# Fitting an antibody to a CXXX repeat peptide modification system protein

The site on this CXXX repeat peptide modification system protein mixes aromatic rings, amides and charges of both signs across helices, strands and loops. A binder must cover the greasy patches while finding partners for the polar groups it takes out of water. Every structure and every effect on binding described here comes from computation, not from experiment.

Target sequence: MMNHIKVGKVTVAEKNFMLPIYNRRASLEELILTVSEKVHPDLYGKINNDLASTRIEYDNWWQKMQQKYSWKVNQNGYWIMDFNTCEVMLNEECEQANV

Starting antibody Fv: VH: QVQLVQSGAEVKKPGSSVKVSCKASGGSFSRYAIGWVRQAPGQGLEWVGSVIFSTGTANYARKFQGRVTITADKSSNIAYMELTSLRFEDTAVYYCARVRRALSFGFYDDFGSGMDVWGQGTTVTVSS VL: QSALTQPPSASGSPGQSVTISCTGTYNEFGNLNYVSWYQQHAGKVPKLMIFEVRFRASGVPDRFSGSKSGNTASLTVSGLQAEDEADYYCSSVGVLKPVIVFGGGTKLTVL

Modelled complex:
């Protein structure tokens, strides 16, 4: 069971900085699934290097935002952003005991 | 309260195999990876590999590639690590640990970072 | 030799602050966004103290803090207490493959 808690917002400018990074990562994640490392090792390597660089940009943005805004953190949760509203949500998984 | 309970100590001969189990209680693995970390006597922590519980996708340290298999049995809530072709230097305590998901949720169903719940450890002794 | 380099030892007197470093390379770890820190008392299982550079795990006192600069992450223990004497490990995740790497560990002694 997932709980969604609004923890904050980013500015439109901050969202606009992230949006192309997000889209590039999404495109590269999809592209790399279409290429066999065994069959096309050089192409796979190039795509994987581009993906790694984009992941670093993606992660740096989140690190910068969390330093600026100090959003709530839980042991089991993670953040997502709504690109339309610039709202940041903390998604929490509710722990259940095994029976 | 999540707990990870591991199988008991093993004494093995060189060239044999060992399979260590790790059962979750008080919670589930469903959105987490299970990592395996070993510690030889007097040495530091060394990652062996991880498995994403929901997909069964595993990843291994290069050092163990070809002789380790890490699996998850979703129905029993148990993860396993099997190490083959045992050597004297494989003598260590083997821990399982639940790996939390990254705070900035990624596109890749990644193995996460930060091992927040640890099993009690399983001593594996390789002796002739 | 680990790809994450820690000093083998550190020390401080009660009430002082001690900082333990963890250095990696950009090519392996990018900007070290996934650094975790673990405390291990002799004979005990490791305990997560800090995850993703600066966030304290549940139940960890605020005198433990994490930061990073360049390719070096740091764990700072302020108000040093006798029970802080332990081994400390940093850990991070590779940027090309999701492999986990531990530093070699730092033995913290409280004088």

Numbering is sequential along each chain. HC and LC mark the antibody's heavy and light chains, and unprefixed residues belong to the target. Each mutant is compared with the parent sequence, the best design so far.

## HC F105→Y and HC Y108→N

What happens when CDR-H3 gains a hydroxyl and loses a ring?

Prediction: The modelled interface is essentially unchanged, so the parent sequence stays. HC Y105 still packs against Y78 but lacks the phenylalanine's backbone hydrogen bond to Y58. HC N108 gives up the packing on E29. New hydrogen bonds elsewhere, to E93 and R55, may compensate.

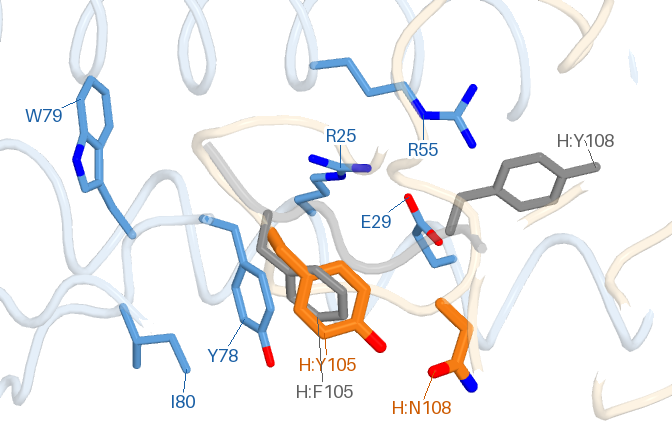
HC F105→Y and HC Y108→N near target E29, Y78 and W79, with old side chains gray, new ones orange and target residues blue. Each close-up shows one of several predicted models, with close polar atoms joined by dashes; the text counts only contacts that most of the models share.

## HC F107→P and HC Y108→G

How do proline and glycine compare with two aromatics in CDR-H3?

Prediction: The modelled interface improves, and this mutant becomes the parent sequence. HC F107 packed only on Y22, whereas proline also covers R25 and A26 and makes a backbone hydrogen bond to R25. HC G108 merely grazes E29, while HC F105 gains backbone pairing with W79. A rigid residue beside a flexible one may seat the loop against the helix, though their contributions cannot be separated.

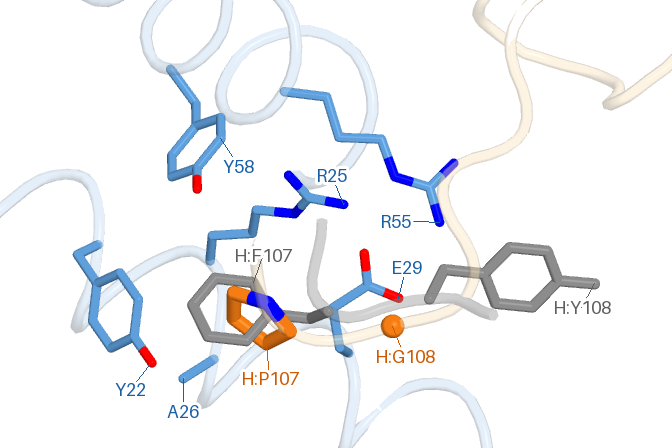
HC F107→P and HC Y108→G near target Y22, R25, A26 and E29.

## LC N33→Y and LC V95→H

What do rings in CDR-L1 and CDR-L3 change?

Prediction: The modelled interface deteriorates sharply, and the antibody cannot be placed reliably. In the parent sequence, LC N33 packs on D59 and hydrogen-bonds to N60, while LC V95 rests on A52 and I56. Either larger side chain might crowd this helix.

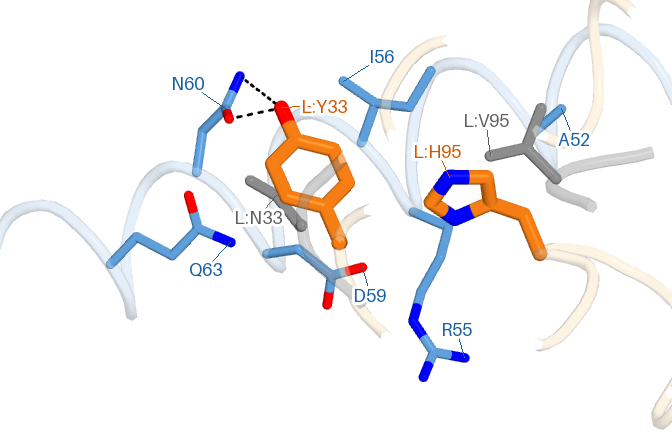
LC N33→Y and LC V95→H near target A52, I56, D59 and N60.

## HC R31→I and HC L103→V

How do β-branched residues fare in CDR-H1 and CDR-H3?

Prediction: The modelled interface deteriorates. HC residue 31 shifts from Y78 to M2 and E93. HC V103 keeps leucine's packing on V73 and W79 and its backbone pairing with W79, but HC P107 loses its bond to R25. Valine may fill the space less well, although the contacts do not identify a culprit.

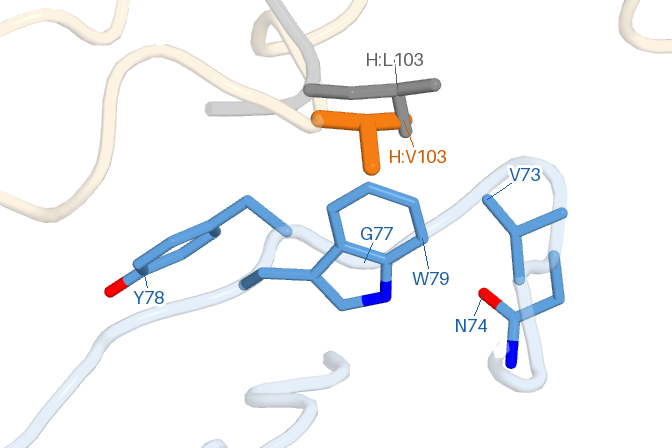
HC L103→V near target V73, Y78 and W79.

## HC F105→V and LC Y34→L

What follows from making two aromatic positions aliphatic?

Prediction: Here the modelled interface deteriorates. HC V105 retains the Y58 and Y78 contacts but loses I80 and the backbone pairing with W79. In CDR-L1, leucine has no hydroxyl to continue the tyrosine's hydrogen bond to D59, and it finds no lasting partner. Either loss could contribute.

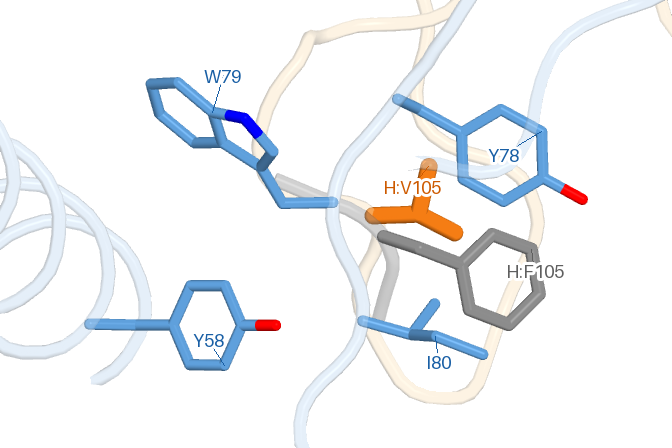
HC F105→V near target Y58, Y78, W79 and I80.

## HC R100→E and HC F105→I

How does CDR-H3 respond to a charge reversal and a branched side chain?

Prediction: The modelled interface deteriorates severely, leaving no dependable binding pose. HC R100 donated hydrogen bonds to the backbone of Q75 and G77, which glutamate cannot do. Isoleucine also removes the ring that lay against Y78 and I80. A negative charge facing backbone carbonyls is a plausible cause, but neither mutation is tested alone.

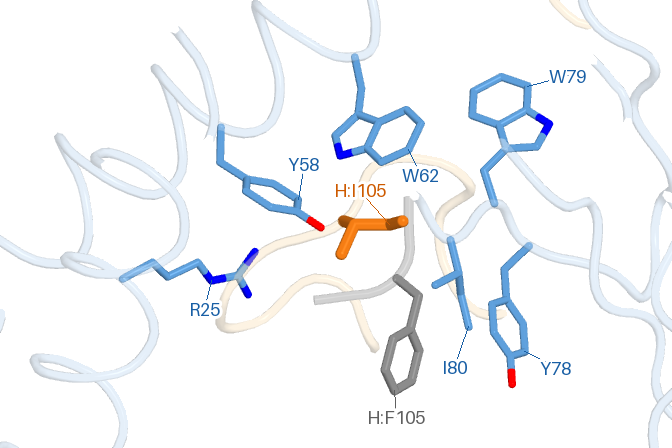
HC F105→I, laid onto the parent's pose, near target Y58, Y78, W79 and I80.

## HC G106→V and LC F55→D

What comes of adding bulk to CDR-H3 and charge to CDR-L2?

Prediction: A large deterioration leaves the modelled interface without a trustworthy arrangement. HC G106 lightly brushed R25 and Y58, where valine may lack room or strain the backbone. LC F55 packed on Q66 and V73, a largely nonpolar job for which aspartate is poorly suited.

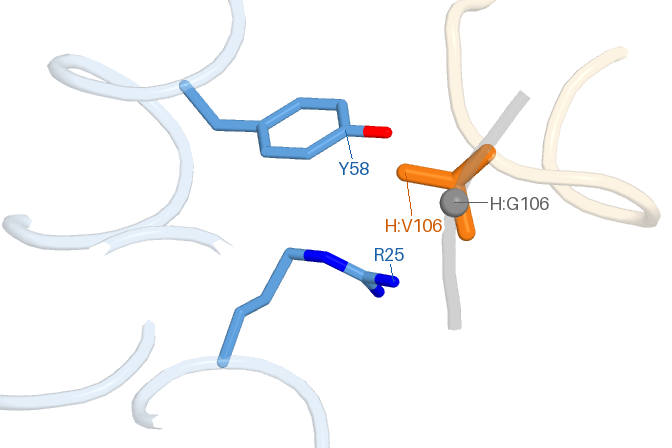
HC G106→V near target R25 and Y58.

## HC D116→N

What changes when an acid late in CDR-H3 becomes an amide?

Prediction: The modelled interface improves, and the mutation is carried forward. Aspartate only skimmed Q75 and N76, but asparagine hydrogen-bonds to N76. Here a single mutation accounts for the gain, probably because an amide can both donate and accept hydrogen bonds and costs less to shield from water.

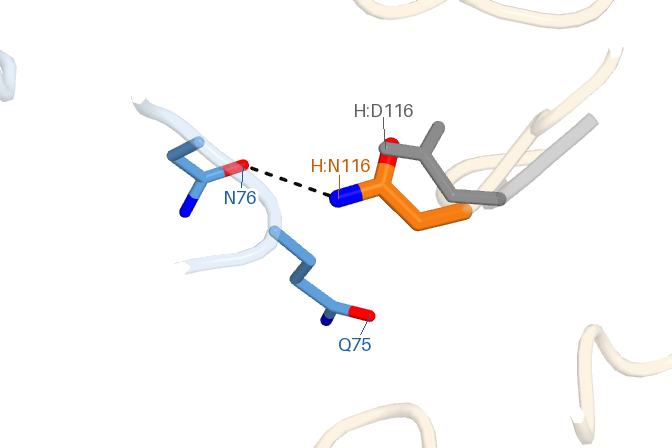
HC D116→N beside target Q75 and N76.

## HC R100→L and HC G108→R

What is the effect of removing one CDR-H3 arginine and adding another?

Prediction: The modelled interface holds level, and the parent sequence stays. HC L100 trades hydrogen bonds to the backbone of N74, Q75 and G77 for packing on Q75. HC R108 packs on E29 without forming a salt bridge. The arginine's bonds therefore seem replaceable, at least in this combination.

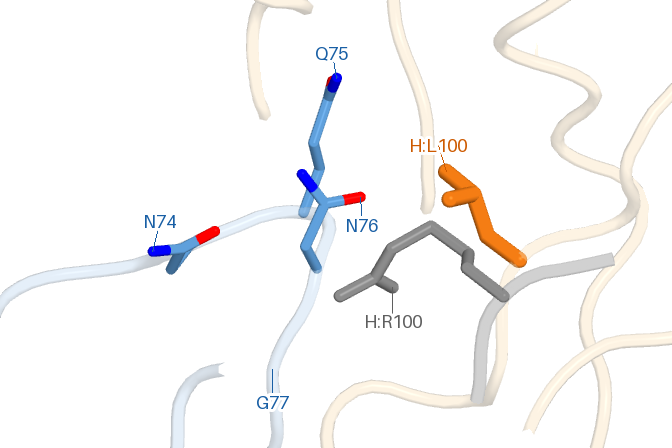
HC R100→L beside target N74, Q75 and G77.

## HC L103→M and LC Y34→R

How do longer, more flexible side chains fit in CDR-H3 and CDR-L1?

Prediction: The modelled interface improves, and both mutations join the parent sequence. HC M103 keeps leucine's V73 and W79 contacts and adds G77 and Y78, perhaps because an unbranched chain molds to the strand. LC R34 replaces a hydrogen bond to D59 with a salt bridge, despite approaching the positive R25. Either mutation, or both, could supply the gain.

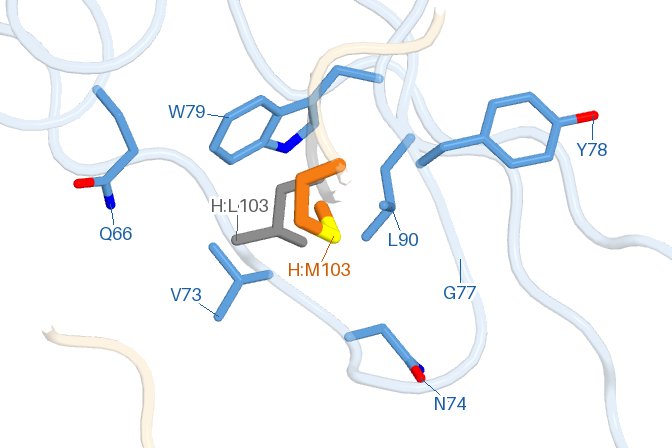
HC L103→M near target V73, G77, Y78 and W79.

## HC S104→D and LC Y26→F

What happens when CDR-H3 and CDR-L1 each give up a hydroxyl?

Prediction: The modelled interface deteriorates. HC S104 packed on Y58 and W62 and hydrogen-bonded to D59. Aspartate keeps the packing but sets its negative charge beside D59, and neighboring HC M103 loses G77 and Y78. LC residue 26 has no stable contact before or after, making repulsion the likelier explanation.

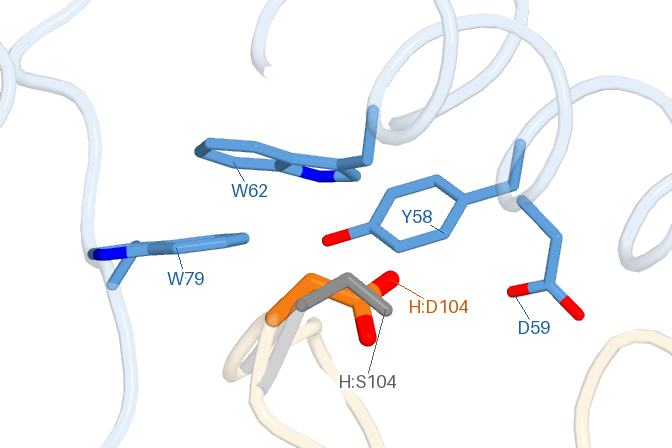
HC S104→D near target Y58, D59 and W62.

## HC S104→E

How does a longer acid behave at this position?

Prediction: The modelled interface deteriorates steeply. Glutamate still packs on Y58 and W62, but it too replaces the bond to D59 with a like-charge encounter. HC M103 again loses G77 and Y78, and LC F55 loses W79. This lone mutation supports the repulsion argument, with extra length possibly adding crowding.

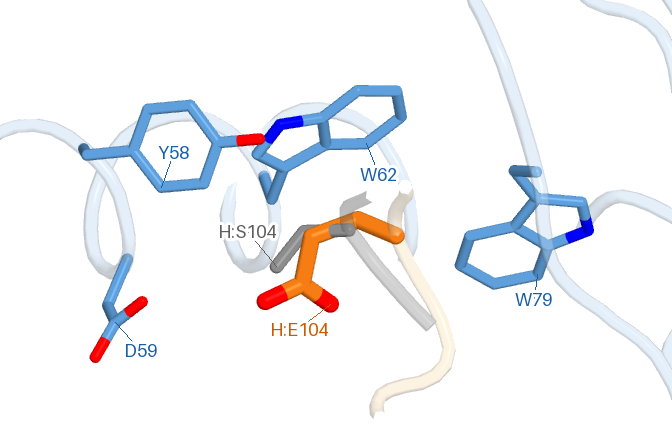
HC S104→E near target Y58, D59 and W62.

## HC R100→L and LC R34→T

What results from replacing an arginine in each chain?

Prediction: The modelled interface deteriorates. HC L100 keeps the packing on Q75 but drops the hydrogen bond to its backbone. LC T34 loses the D59 salt bridge and makes no persistent contact. Because HC L100 was tolerated earlier, albeit in another background, the lost bridge is the stronger suspect.

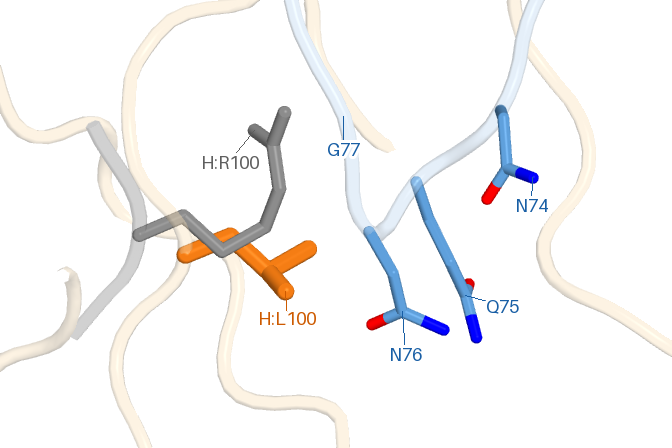
HC R100→L beside target N74, Q75 and G77.

## LC Y26→D and LC L96→N

How do small polar residues fare in CDR-L1 and CDR-L3?

Prediction: The modelled interface barely moves, and neither mutation is kept. LC residue 26 remains unengaged. LC N96 preserves leucine's packing on A52, adds packing on N48 and hydrogen-bonds to the N48 backbone. The new bond may only repay the cost of stripping water from the amide.

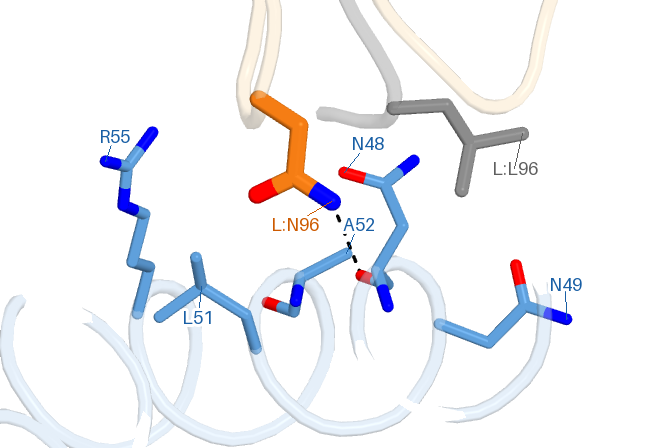
LC L96→N near target N48 and A52.

## HC R31→L and LC Y26→H

What do substitutions in the first CDR of each chain change?

Prediction: No clear change appears in the modelled interface, so the parent sequence stays. HC L31 packs on Y78, where arginine only brushed M2 and Y78. LC H26, like the tyrosine, finds no steady partner. Both positions appear peripheral.

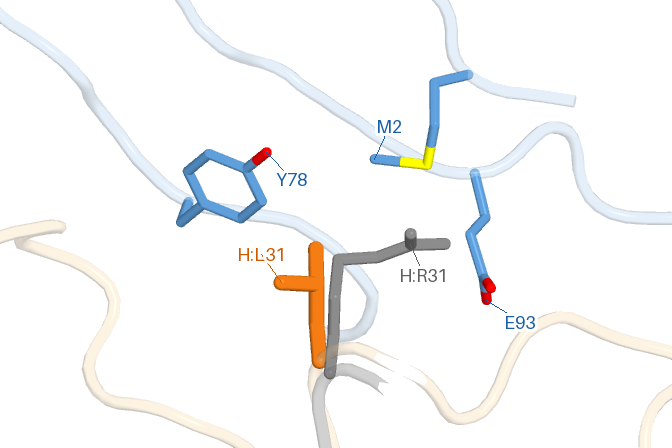
HC R31→L near target M2, Y78 and E93.

## HC R31→E and HC S104→A

What follows from a charge reversal in CDR-H1 and an alanine in CDR-H3?

Prediction: The modelled interface stays about the same, and the mutant is not adopted. HC E31, like the arginine, hardly reaches Y78. HC A104 loses the bond to D59 but still packs on Y58 and W62. This suggests that the acids at HC 104 suffer from their charge or size more than from the missing hydroxyl.

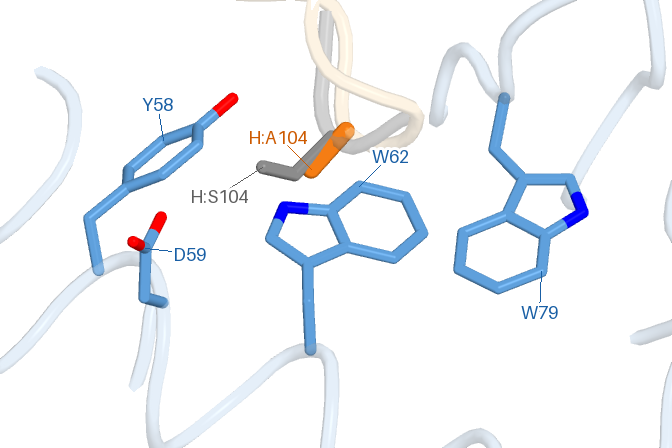
HC S104→A near target Y58, D59 and W62.

## What this target wants from a binder

The best design carries HC L103→M, HC F107→P, HC Y108→G, HC D116→N and LC Y34→R. Its modelled interface is confidently placed and greatly improved over the start.

Final sequence: VH: QVQLVQSGAEVKKPGSSVKVSCKASGGSFSRYAIGWVRQAPGQGLEWVGSVIFSTGTANYARKFQGRVTITADKSSNIAYMELTSLRFEDTAVYYCARVRRAMSFGPGDDFGSGMNVWGQGTTVTVSS VL: QSALTQPPSASGSPGQSVTISCTGTYNEFGNLNRVSWYQQHAGKVPKLMIFEVRFRASGVPDRFSGSKSGNTASLTVSGLQAEDEADYYCSSVGVLKPVIVFGGGTKLTVL

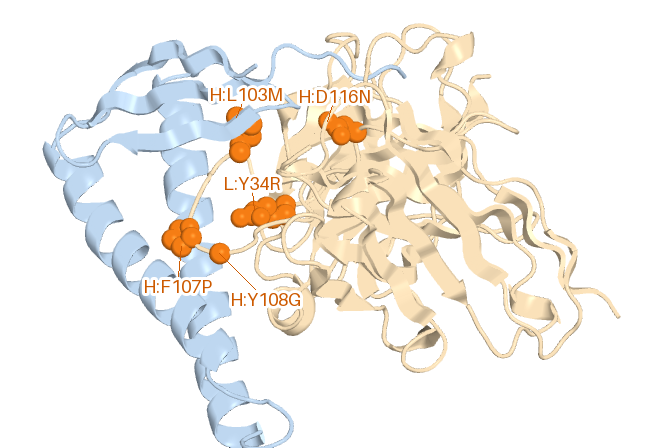
The whole final complex, with the target pale blue, the binder pale orange and side chains that differ from the start as orange spheres.

The predictions favor an interface centered on CDR-H3. That means a flexible hydrophobic residue at HC 103, its backbone paired with W79, a small neutral residue at HC 104 against Y58 and W62, and an aromatic at HC 105 on Y78. Glycine, proline and glycine at HC 106–108 suit the helix bearing Y22 and R25, and an amide at HC 116 suits N76.

On the light chain, they favor a hydrogen-bond donor for D59 at LC 34, with arginine in the best design. They also support keeping compact residues at LC 33 and LC 95 and an aromatic at LC 55, although these are only changed in paired mutations. HC 31, LC 26 and LC 96 appear more permissive.

The clearest thing to avoid is an acid at HC 104, beside D59. With less certainty, the predictions also disfavor acids at HC 100 and LC 55, and β-branched residues at HC 103, HC 105 and HC 106.